# An antibody Fv against the END3 EH domain

The target is the EH domain of the actin cytoskeleton-regulatory complex protein END3 from Eremothecium gossypii. The site is a mostly helical surface with exposed aromatic side chains, bordered by acidic loops.

Target sequence: EIKKYWQIFSGLSPSDNKVTHDQVAPILHNSKLEAGVLGKIWFLSDIDGDGNLDFEEFVICMRLIFDMVNQNITAVPDELPDWLVPGSKVE

Starting Fv: VH: QVQLVQSGAEVKKPGASVKVSCKAFGYTSIYYFIHWVRQAPGQGLEWVGWIYFYNARTNYAQKFQGRVTMTRDTSISTAYMELSRLRSDDTAVYYCARRLINNLYFDIWGQGTMVTVSS VL: DIQMTQSPSSVSASVGDRVTIACRASESLLAEYNWYQQRPGKAPQLLIYAVSKLQSGVPSRFSGSGSGTDFTLTINSLQPEDFATYYCQQLDYYSATFGGGTKLEIK

A model of the two together, with the target as the first chain:
């Protein structure tokens, strides 16, 4: 599963190991989720707060999108659950 | 019922700092943003930045980067904006406005705080 | 440094008139587009959100429309209380941009 996400991430031509919103936009558009939902997901995934996603943040974004699309969750949580936060980003 | 109440007017000299407060009443969630917007006399609205009340994460407009600091105190439901190295063109009414995390609009505005910077 | 272009900067109109205010912004998948009303000496108030949705308590003579980069606010049958300044806004989770404003004055 992580290997599949890495292949997708690498295929987006990351710069300095990060992807921009514009690079991910086709995936976001194809999800058919509303702008507010996508914006919240991106904001929560961007743990570093710089507006771009490194690979760990990209994986969070993709998992939340997948769970919303497949109705595994009915709403994006207001804060990331602890089990989604990468160990490298725990303060 | 829900309202934002801001601190009173301030008169400052160039080079000083000002700290404006914005207290939320009638609201118990912490999952909201406080945006700050200023309006110089006779001019339009200019976005300054936001603080996310939950975790104090901030984002500032580029123009204010390095001069503005936003903080909050969850125990009294209050957000703050501090602007340093004031100059005469910082004279404006400073508004706080709430945005709930699930919404992409400002639903409640404070009454505004006039900051006058003059020699 | 993306700016919203709002036109006209002022409109002179009479009670009962129909007024249309235009706003142009950059297209964004993550942004929404809102309108605020500001009466003289008062804070702005939300009027329309998400292009066309009226905030609670806003009279039905106000309407919003648009898509992509072009958005309009229409006021049908102006009332005395509608003489105010109107601002469009592009807003996402990271930033907000306001149009330059349109002052609606009595003729």
């Amino acid at each position: 599963e992580i290997k599949k996400y890495w292949q997708i991430f690498s295929g987006l031509s990351p710069s300095d190991n990060k992807v921009t919103h514009d690079q991910v936009a086709p995936i976001l558009h194809n999800s058919k989720l509303e702008a507010g939902v996508l914006g919240k997901i991106w904001f929560l995934s961007d743990i570093d707060g710089d507006g771009n996603l490194d690979f760990e943040e990209f994986v969070i974004c993709m998992r939340l999108i997948f769970d919303m699309v497949n109705q595994n969750i009915t709403a994006v949580p207001d804060e990331l659950p602890d089990w989604l936060v990468p160990g490298s980003k725990v303060e | 019922q829900v309202q934002l109440v801001q601190s009173g007017a301030e008169v400052k000299k160039p080079g000083a700092s000002v700290k404006v407060s914005c207290k939320a009443f009638g609201y118990t969630s912490i999952y909201y943003f406080i945006h700050w917007v200023r309006q110089a006399p006779g001019q339009g609205l200019e976005w300054v930045g936001w603080i996310y009340f939950y975790n104090a994460r901030t984002n500032y407009a580029q123009k204010f980067q390095g001069r503005v600091t936003m903080t909050r105190d969850t125990s009294i439901s209050t957000a703050y904006m501090e602007l340093s190295r004031l100059r005469s063109d910082d004279t404006a009414v400073y508004y706080c406005a709430r945005r709930l995390i699930n919404n992409l609009y400002f639903d409640i505005w404070g009454q505004g705080t006039m900051v006058t910077v003059s020699s | 440094d993306i700016q919203m272009t709002q036109s006209p900067s002022s409109v002179s109109a009479s009670v009962g008139d129909r007024v249309t205010i235009a706003c142009r912004a950059s297209e964004s998948l993550l942004a929404e587009y809102n309108w605020y009303q500001q009466r003289p000496g008062k804070a702005p108030q939300l009027l329309i959100y998400a292009v066309s949705k009226l905030q609670s308590g806003v009279p039905s003579r106000f309407s919003g429309s648009g898509s992509g980069t072009d958005f309009t606010l229409t006021i049908n049958s102006l009332q005395p209380e509608d003489f105010a300044t109107y601002y469009c806004q592009q807003l996402d989770y990271y930033s907000a941009t306001f149009g330059g404003g349109t002052k609606l004055e009595i003729k």

Binder residues are marked HC (heavy chain) or LC (light chain), and all others belong to the target. Numbering is sequential along each chain. All structures and binding changes here come from computational prediction, and none is measured.

In the starting model, HC Phe33, HC Trp50, HC Tyr52, HC Arg57, LC Tyr93 and LC Tyr94 surround target Phe43. To one side, HC Tyr31 and HC Tyr54 reach Glu79. To the other, LC Leu29 and LC Leu30 lie against His21.

## The flanks at His21 and Glu79

The first candidate combines HC Y54S with LC L30I, and predicted binding is essentially unchanged. Serine gives up the tyrosine's hydrogen bond and packing with target Glu79, while isoleucine keeps the leucine's contacts with His21, Leu38 and Gly39. This suggests that the hydrogen bond is dispensable, although the substitutions could offset each other. The starting design remains the running best.

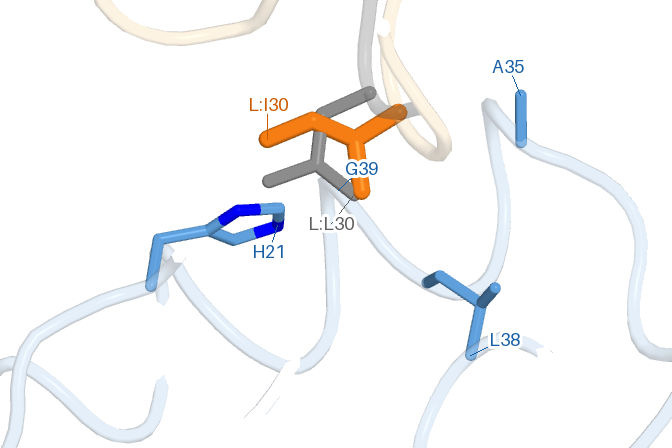
LC L30I beside target His21, Ala35, Leu38 and Gly39, with the old side chain gray, the new one orange and target residues blue. In every panel, a dashed line is a polar contact in that particular model; the description keeps to bonds found in a majority of the models.

Pairing HC A56G with LC S52D leaves the modelled interaction about as strong as before. Neither position holds a lasting contact with the target in either form, and the pair is not kept.

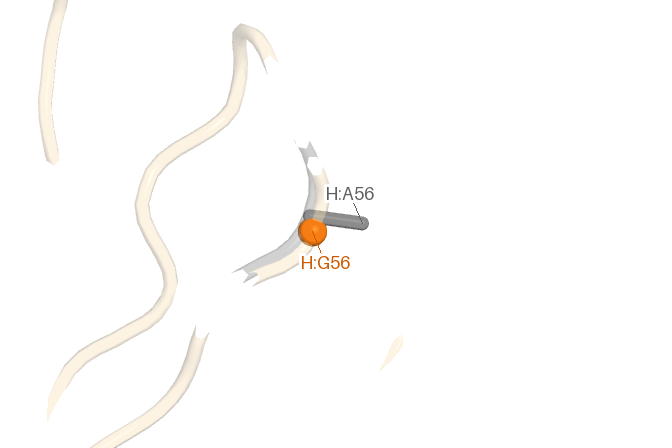
HC A56G, with no target residue near enough to draw.

With LC L30Y alone, the Fv is predicted to bind more weakly. Tyrosine retains the leucine's contacts, adds a hydrogen bond to target His21 and reaches Ala35. Elsewhere, however, LC Tyr94 leaves Gly51, LC Leu29 leaves Leu28, and HC Arg57 loses its salt bridge to Asp46. The larger ring may shift how the Fv sits, though the latter two losses also occur in the first candidate at no apparent cost. Leucine stays.

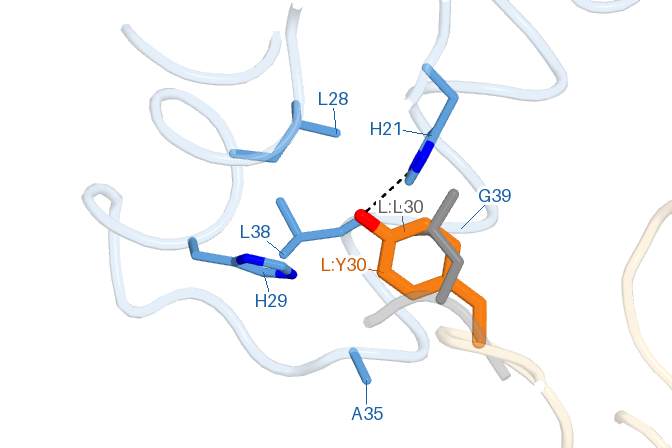
LC L30Y among target His21, Leu28, His29, Ala35, Leu38 and Gly39.

## The rim at Glu34

HC N103D together with LC E32Y gives a large predicted gain. LC Glu32 only grazes target Ala35, whereas the tyrosine lies against Glu34 and hydrogen-bonds to it. Replacing a carboxylate near an acidic residue with a neutral donor plausibly removes repulsion as well as adding contact. HC position 103 has no stable contact before or after, so the tyrosine is the likelier cause, but this candidate cannot separate the two. Both enter the running best.

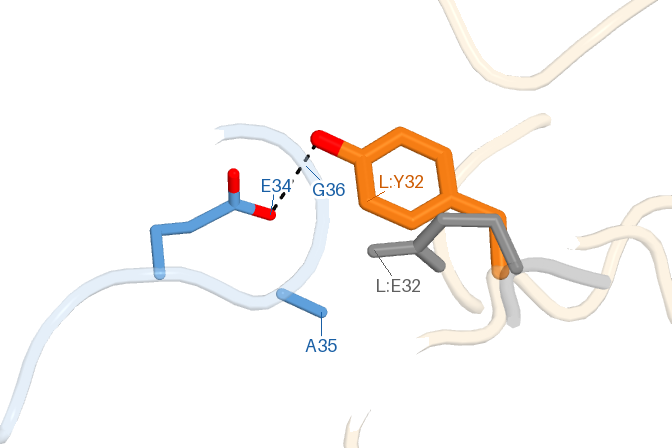
LC E32Y next to target Glu34, Ala35 and Gly36.

## Around Lys40 and Asp46

The next candidate carries HC N102R and LC Y94T, and predicted binding is sharply reduced. In the running best, HC Asn102 hydrogen-bonds to target Lys40, while LC Tyr94 bonds to Asp46 and touches His21, Trp42, Phe43 and Gly51. The variant cannot be placed reliably, so its contacts are unknown. Arginine might be repelled by Lys40, and threonine is probably too short to do the tyrosine's work. Both are dropped.

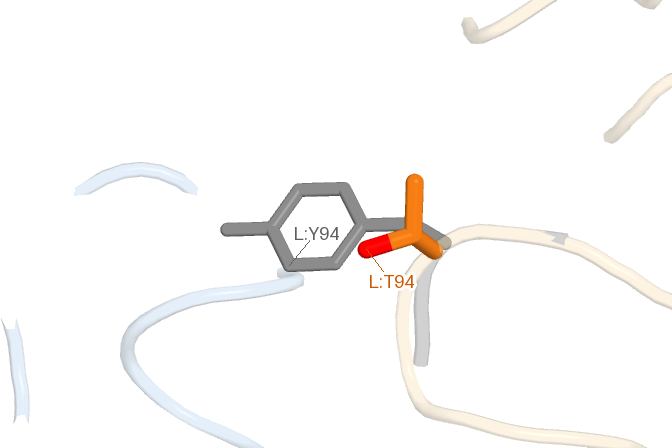
LC Y94T, with the previous binder superposed on the new pose and no target residue within drawing range.

HC R57N with LC L29Q makes the modelled interaction much weaker. The arginine it replaces rests on target Phe43 and holds Asp46 through a salt bridge and a backbone hydrogen bond, and the leucine covers Ala25 and His29. Neutral amides would give up both the charge pairing and some nonpolar surface. The new complex is too uncertain to show which matters more, and the running best stands.

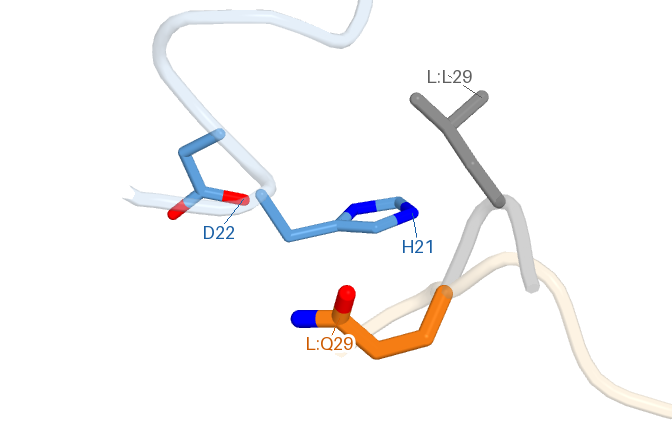
LC L29Q near target His21 and Asp22, with the previous binder superposed on the new pose.

## CDR-H2 and the periphery

HC Y54L, tried alone, improves predicted binding and is carried forward. Leucine still leans on target Glu79 but cannot form the tyrosine's hydrogen bond. Together with the earlier serine variant, this implies that the position needs no such bond. A compact nonpolar side chain may simply fit better, though the contacts do not explain the gain.

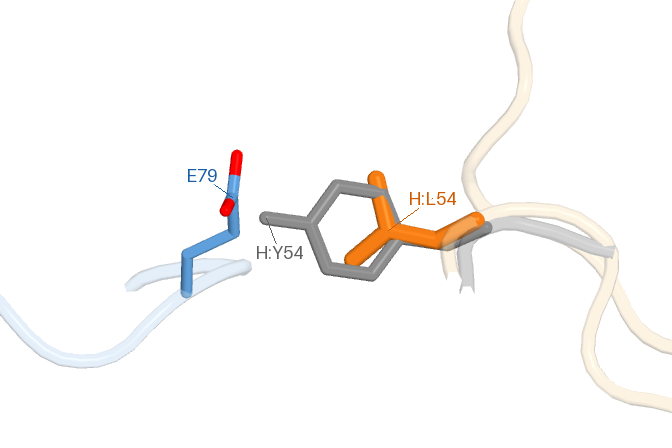
HC Y54L beside target Glu79.

HC L100D makes no appreciable difference to predicted binding. Neither leucine nor aspartate engages the target steadily. LC Leu30 picks up Gly39 and LC Tyr93 picks up Gly36 without evident benefit, and the running best stays as it is.

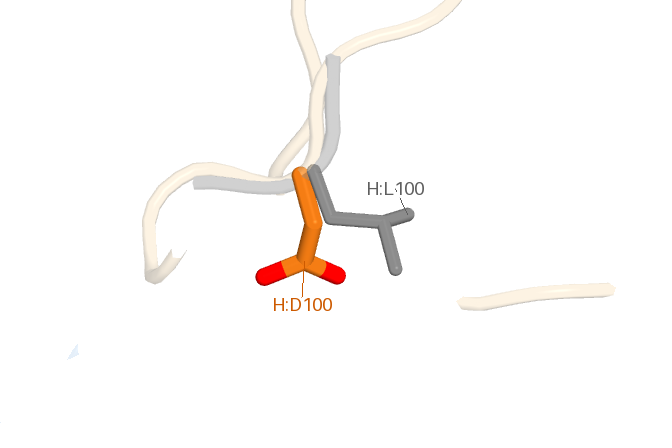
HC L100D, with no target residue close enough to show.

LC S52D returns on its own, and the candidate is predicted to bind about as tightly as the running best. This CDR-L2 position again forms no persistent contact, which probably explains why it tolerates a charge. The substitution is not adopted.

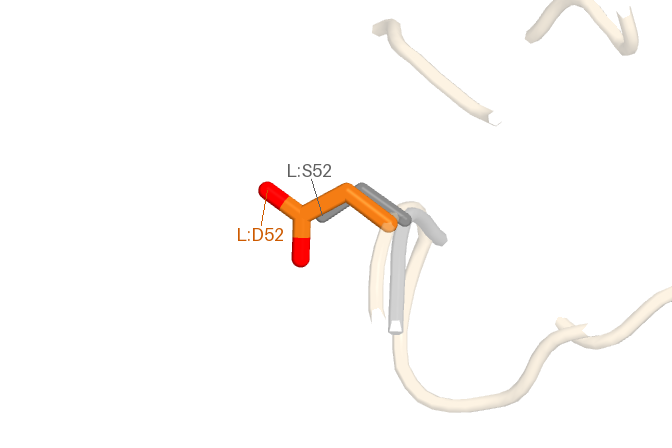
LC S52D, with no target residue in drawing range.

Combining HC L100D and LC S52D also leaves predicted binding level. Both side chains stay out of steady contact, while LC Leu29 trades target His29 for Leu28. The added negative charge brings no apparent advantage, so the pair is set aside.

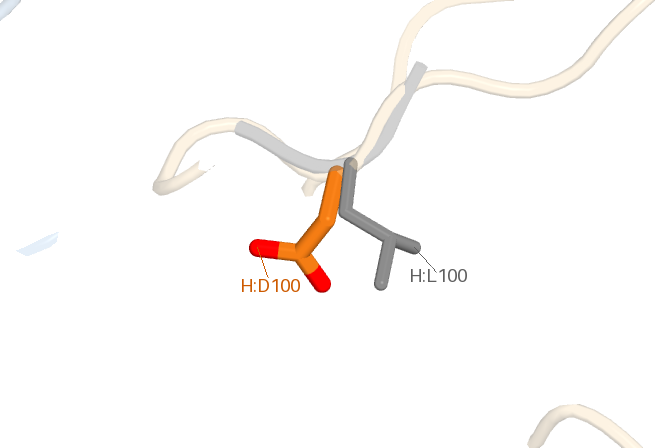
HC L100D in the paired candidate, with no target residue near enough to appear.

## The Phe43 patch and surrounding loops

HC Y52K plus LC Y93Q produces a large predicted loss. Lysine gives up the tyrosine's contact with target Phe43 and bonds to the backbone of Asp78. Glutamine still touches Gly39, Lys40 and Phe43, but without an aromatic face. HC Phe33 also loses Phe43, and HC Tyr31 loses Glu79. A thinner aromatic enclosure around Phe43 is a reasonable explanation, though neither substitution is isolated. Neither is kept.

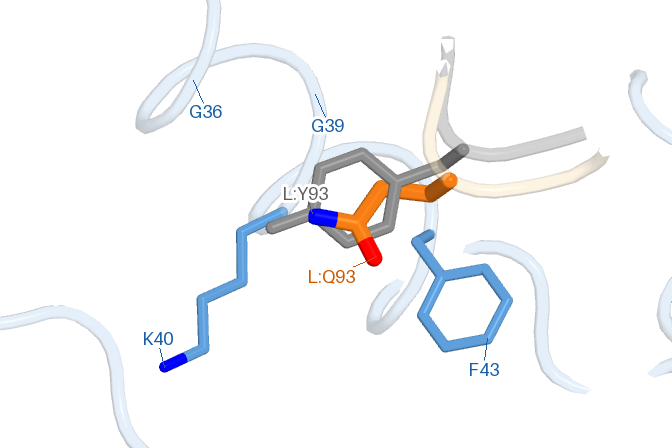
LC Y93Q against target Gly36, Gly39, Lys40 and Phe43.

A candidate bearing HC Y31H, HC R99Q, LC L29G and LC Y32E is predicted to bind more weakly. Histidine preserves the tyrosine's contacts with target Asp78 and Glu79, and HC position 99 has no firm contact either way. The light chain changes more: glycine abandons Ala25 and His29 and only brushes Ala35, while the restored glutamate loses the hold on Glu34. These CDR-L1 losses are the likeliest cause, and the running best is retained.

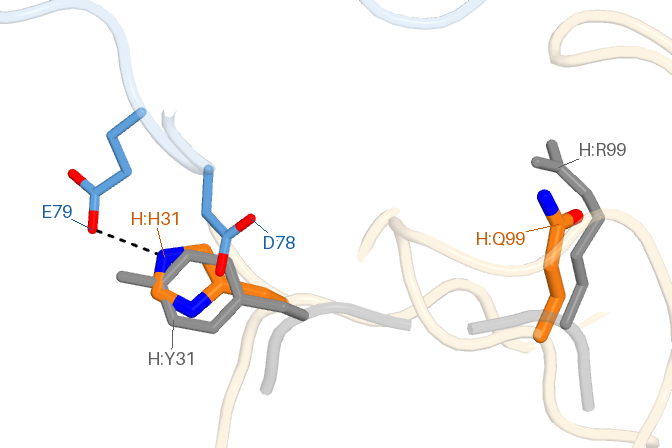
HC Y31H and HC R99Q, shown with target Asp78 and Glu79.

With HC F33W, HC Y52M, HC R57H and LC Y94N, the modelled interaction gets far weaker. Each original residue touches target Phe43, and HC Arg57 and LC Tyr94 also hydrogen-bond to Asp46. No dependable arrangement emerges for the variant. Reshaping so much of the pocket at once presumably spoils its fit, and the set is discarded.

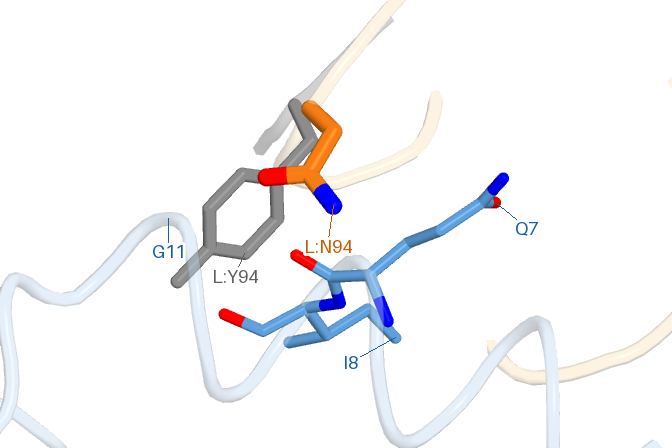
LC Y94N with target Gln7, Ile8 and Gly11, the previous binder overlaid on the new pose.

HC A56G, HC R99Q, HC L100D and LC V51A together yield a slight predicted gain and become part of the running best. None of these positions contacts the target consistently, before or after. Elsewhere, HC Asn102 gains a hydrogen bond to Asp78 and LC Leu30 settles against Gly39. The effect may be indirect, through loop shape or charge, and cannot be assigned to any one substitution.

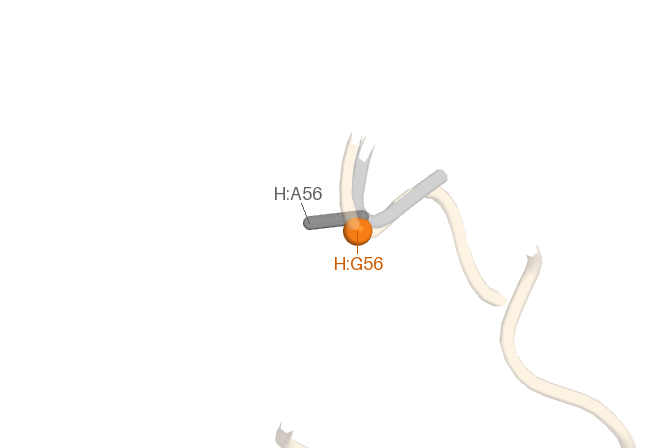
HC A56G, with no target residue close enough to include.

LC L30Y paired with LC Y94K greatly reduces predicted binding. The new tyrosine hydrogen-bonds to target His21 and reaches Leu28, but loses the leucine's contact with Trp42. Lysine keeps none of LC Tyr94's contacts with Trp42, Phe43, Gly51 or Asp46, despite a charge that could suit the aspartate. LC Tyr32 also stops packing against Glu34. Since LC L30Y alone causes a predicted loss in the starting design, both substitutions may contribute, and neither is retained.

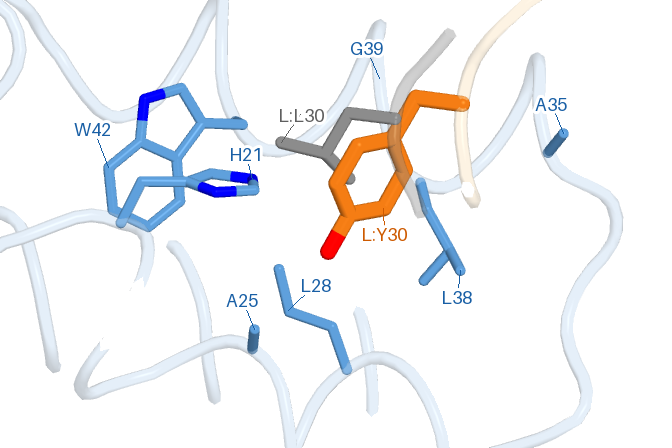
LC L30Y surrounded by target His21, Ala25, Leu28, Leu38, Gly39 and Trp42.

## The whole interface

The best design overall carries HC Y54L, HC A56G, HC R99Q, HC L100D, HC N103D, LC E32Y and LC V51A. Its interface is modelled with confidence, and it is predicted to bind far more tightly than the starting Fv.

Final Fv: VH: QVQLVQSGAEVKKPGASVKVSCKAFGYTSIYYFIHWVRQAPGQGLEWVGWIYFLNGRTNYAQKFQGRVTMTRDTSISTAYMELSRLRSDDTAVYYCARQDINDLYFDIWGQGTMVTVSS VL: DIQMTQSPSSVSASVGDRVTIACRASESLLAYYNWYQQRPGKAPQLLIYAASKLQSGVPSRFSGSGSGTDFTLTINSLQPEDFATYYCQQLDYYSATFGGGTKLEIK

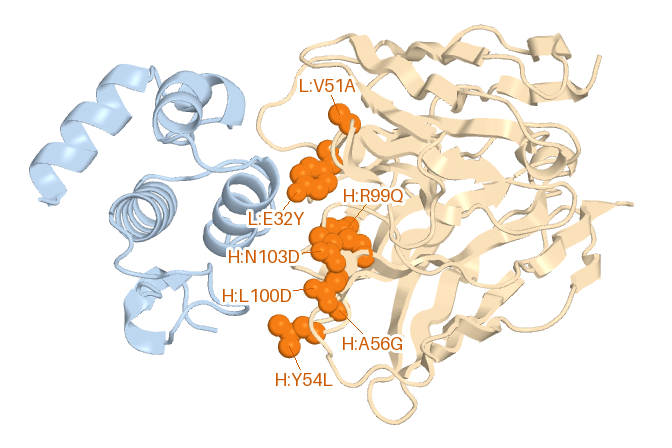
The final complex, with the target pale blue, the binder pale orange and side chains that differ from the start as orange spheres.

The predictions favor a largely aromatic enclosure for target Phe43, built from HC Phe33, HC Trp50, HC Tyr52, LC Tyr93 and LC Tyr94, with HC Arg57 alongside and LC Tyr94 also bonding to Asp46. Every candidate that alters this group shows a large predicted loss, although each carries several substitutions and HC Trp50 is never varied.

Around that center, the models prefer aliphatic side chains at LC positions 29 and 30, tyrosine at LC 32 facing Glu34, and leucine at HC 54 against Glu79. The best design also keeps a neutral amide at HC 102, bonding to Lys40 and Asp78. Positions without direct contact appear to offer little by comparison. The predictions argue against a bulky ring at LC 30 and, less directly, against an acid at LC 32 or trading the central aromatics for small polar or charged side chains.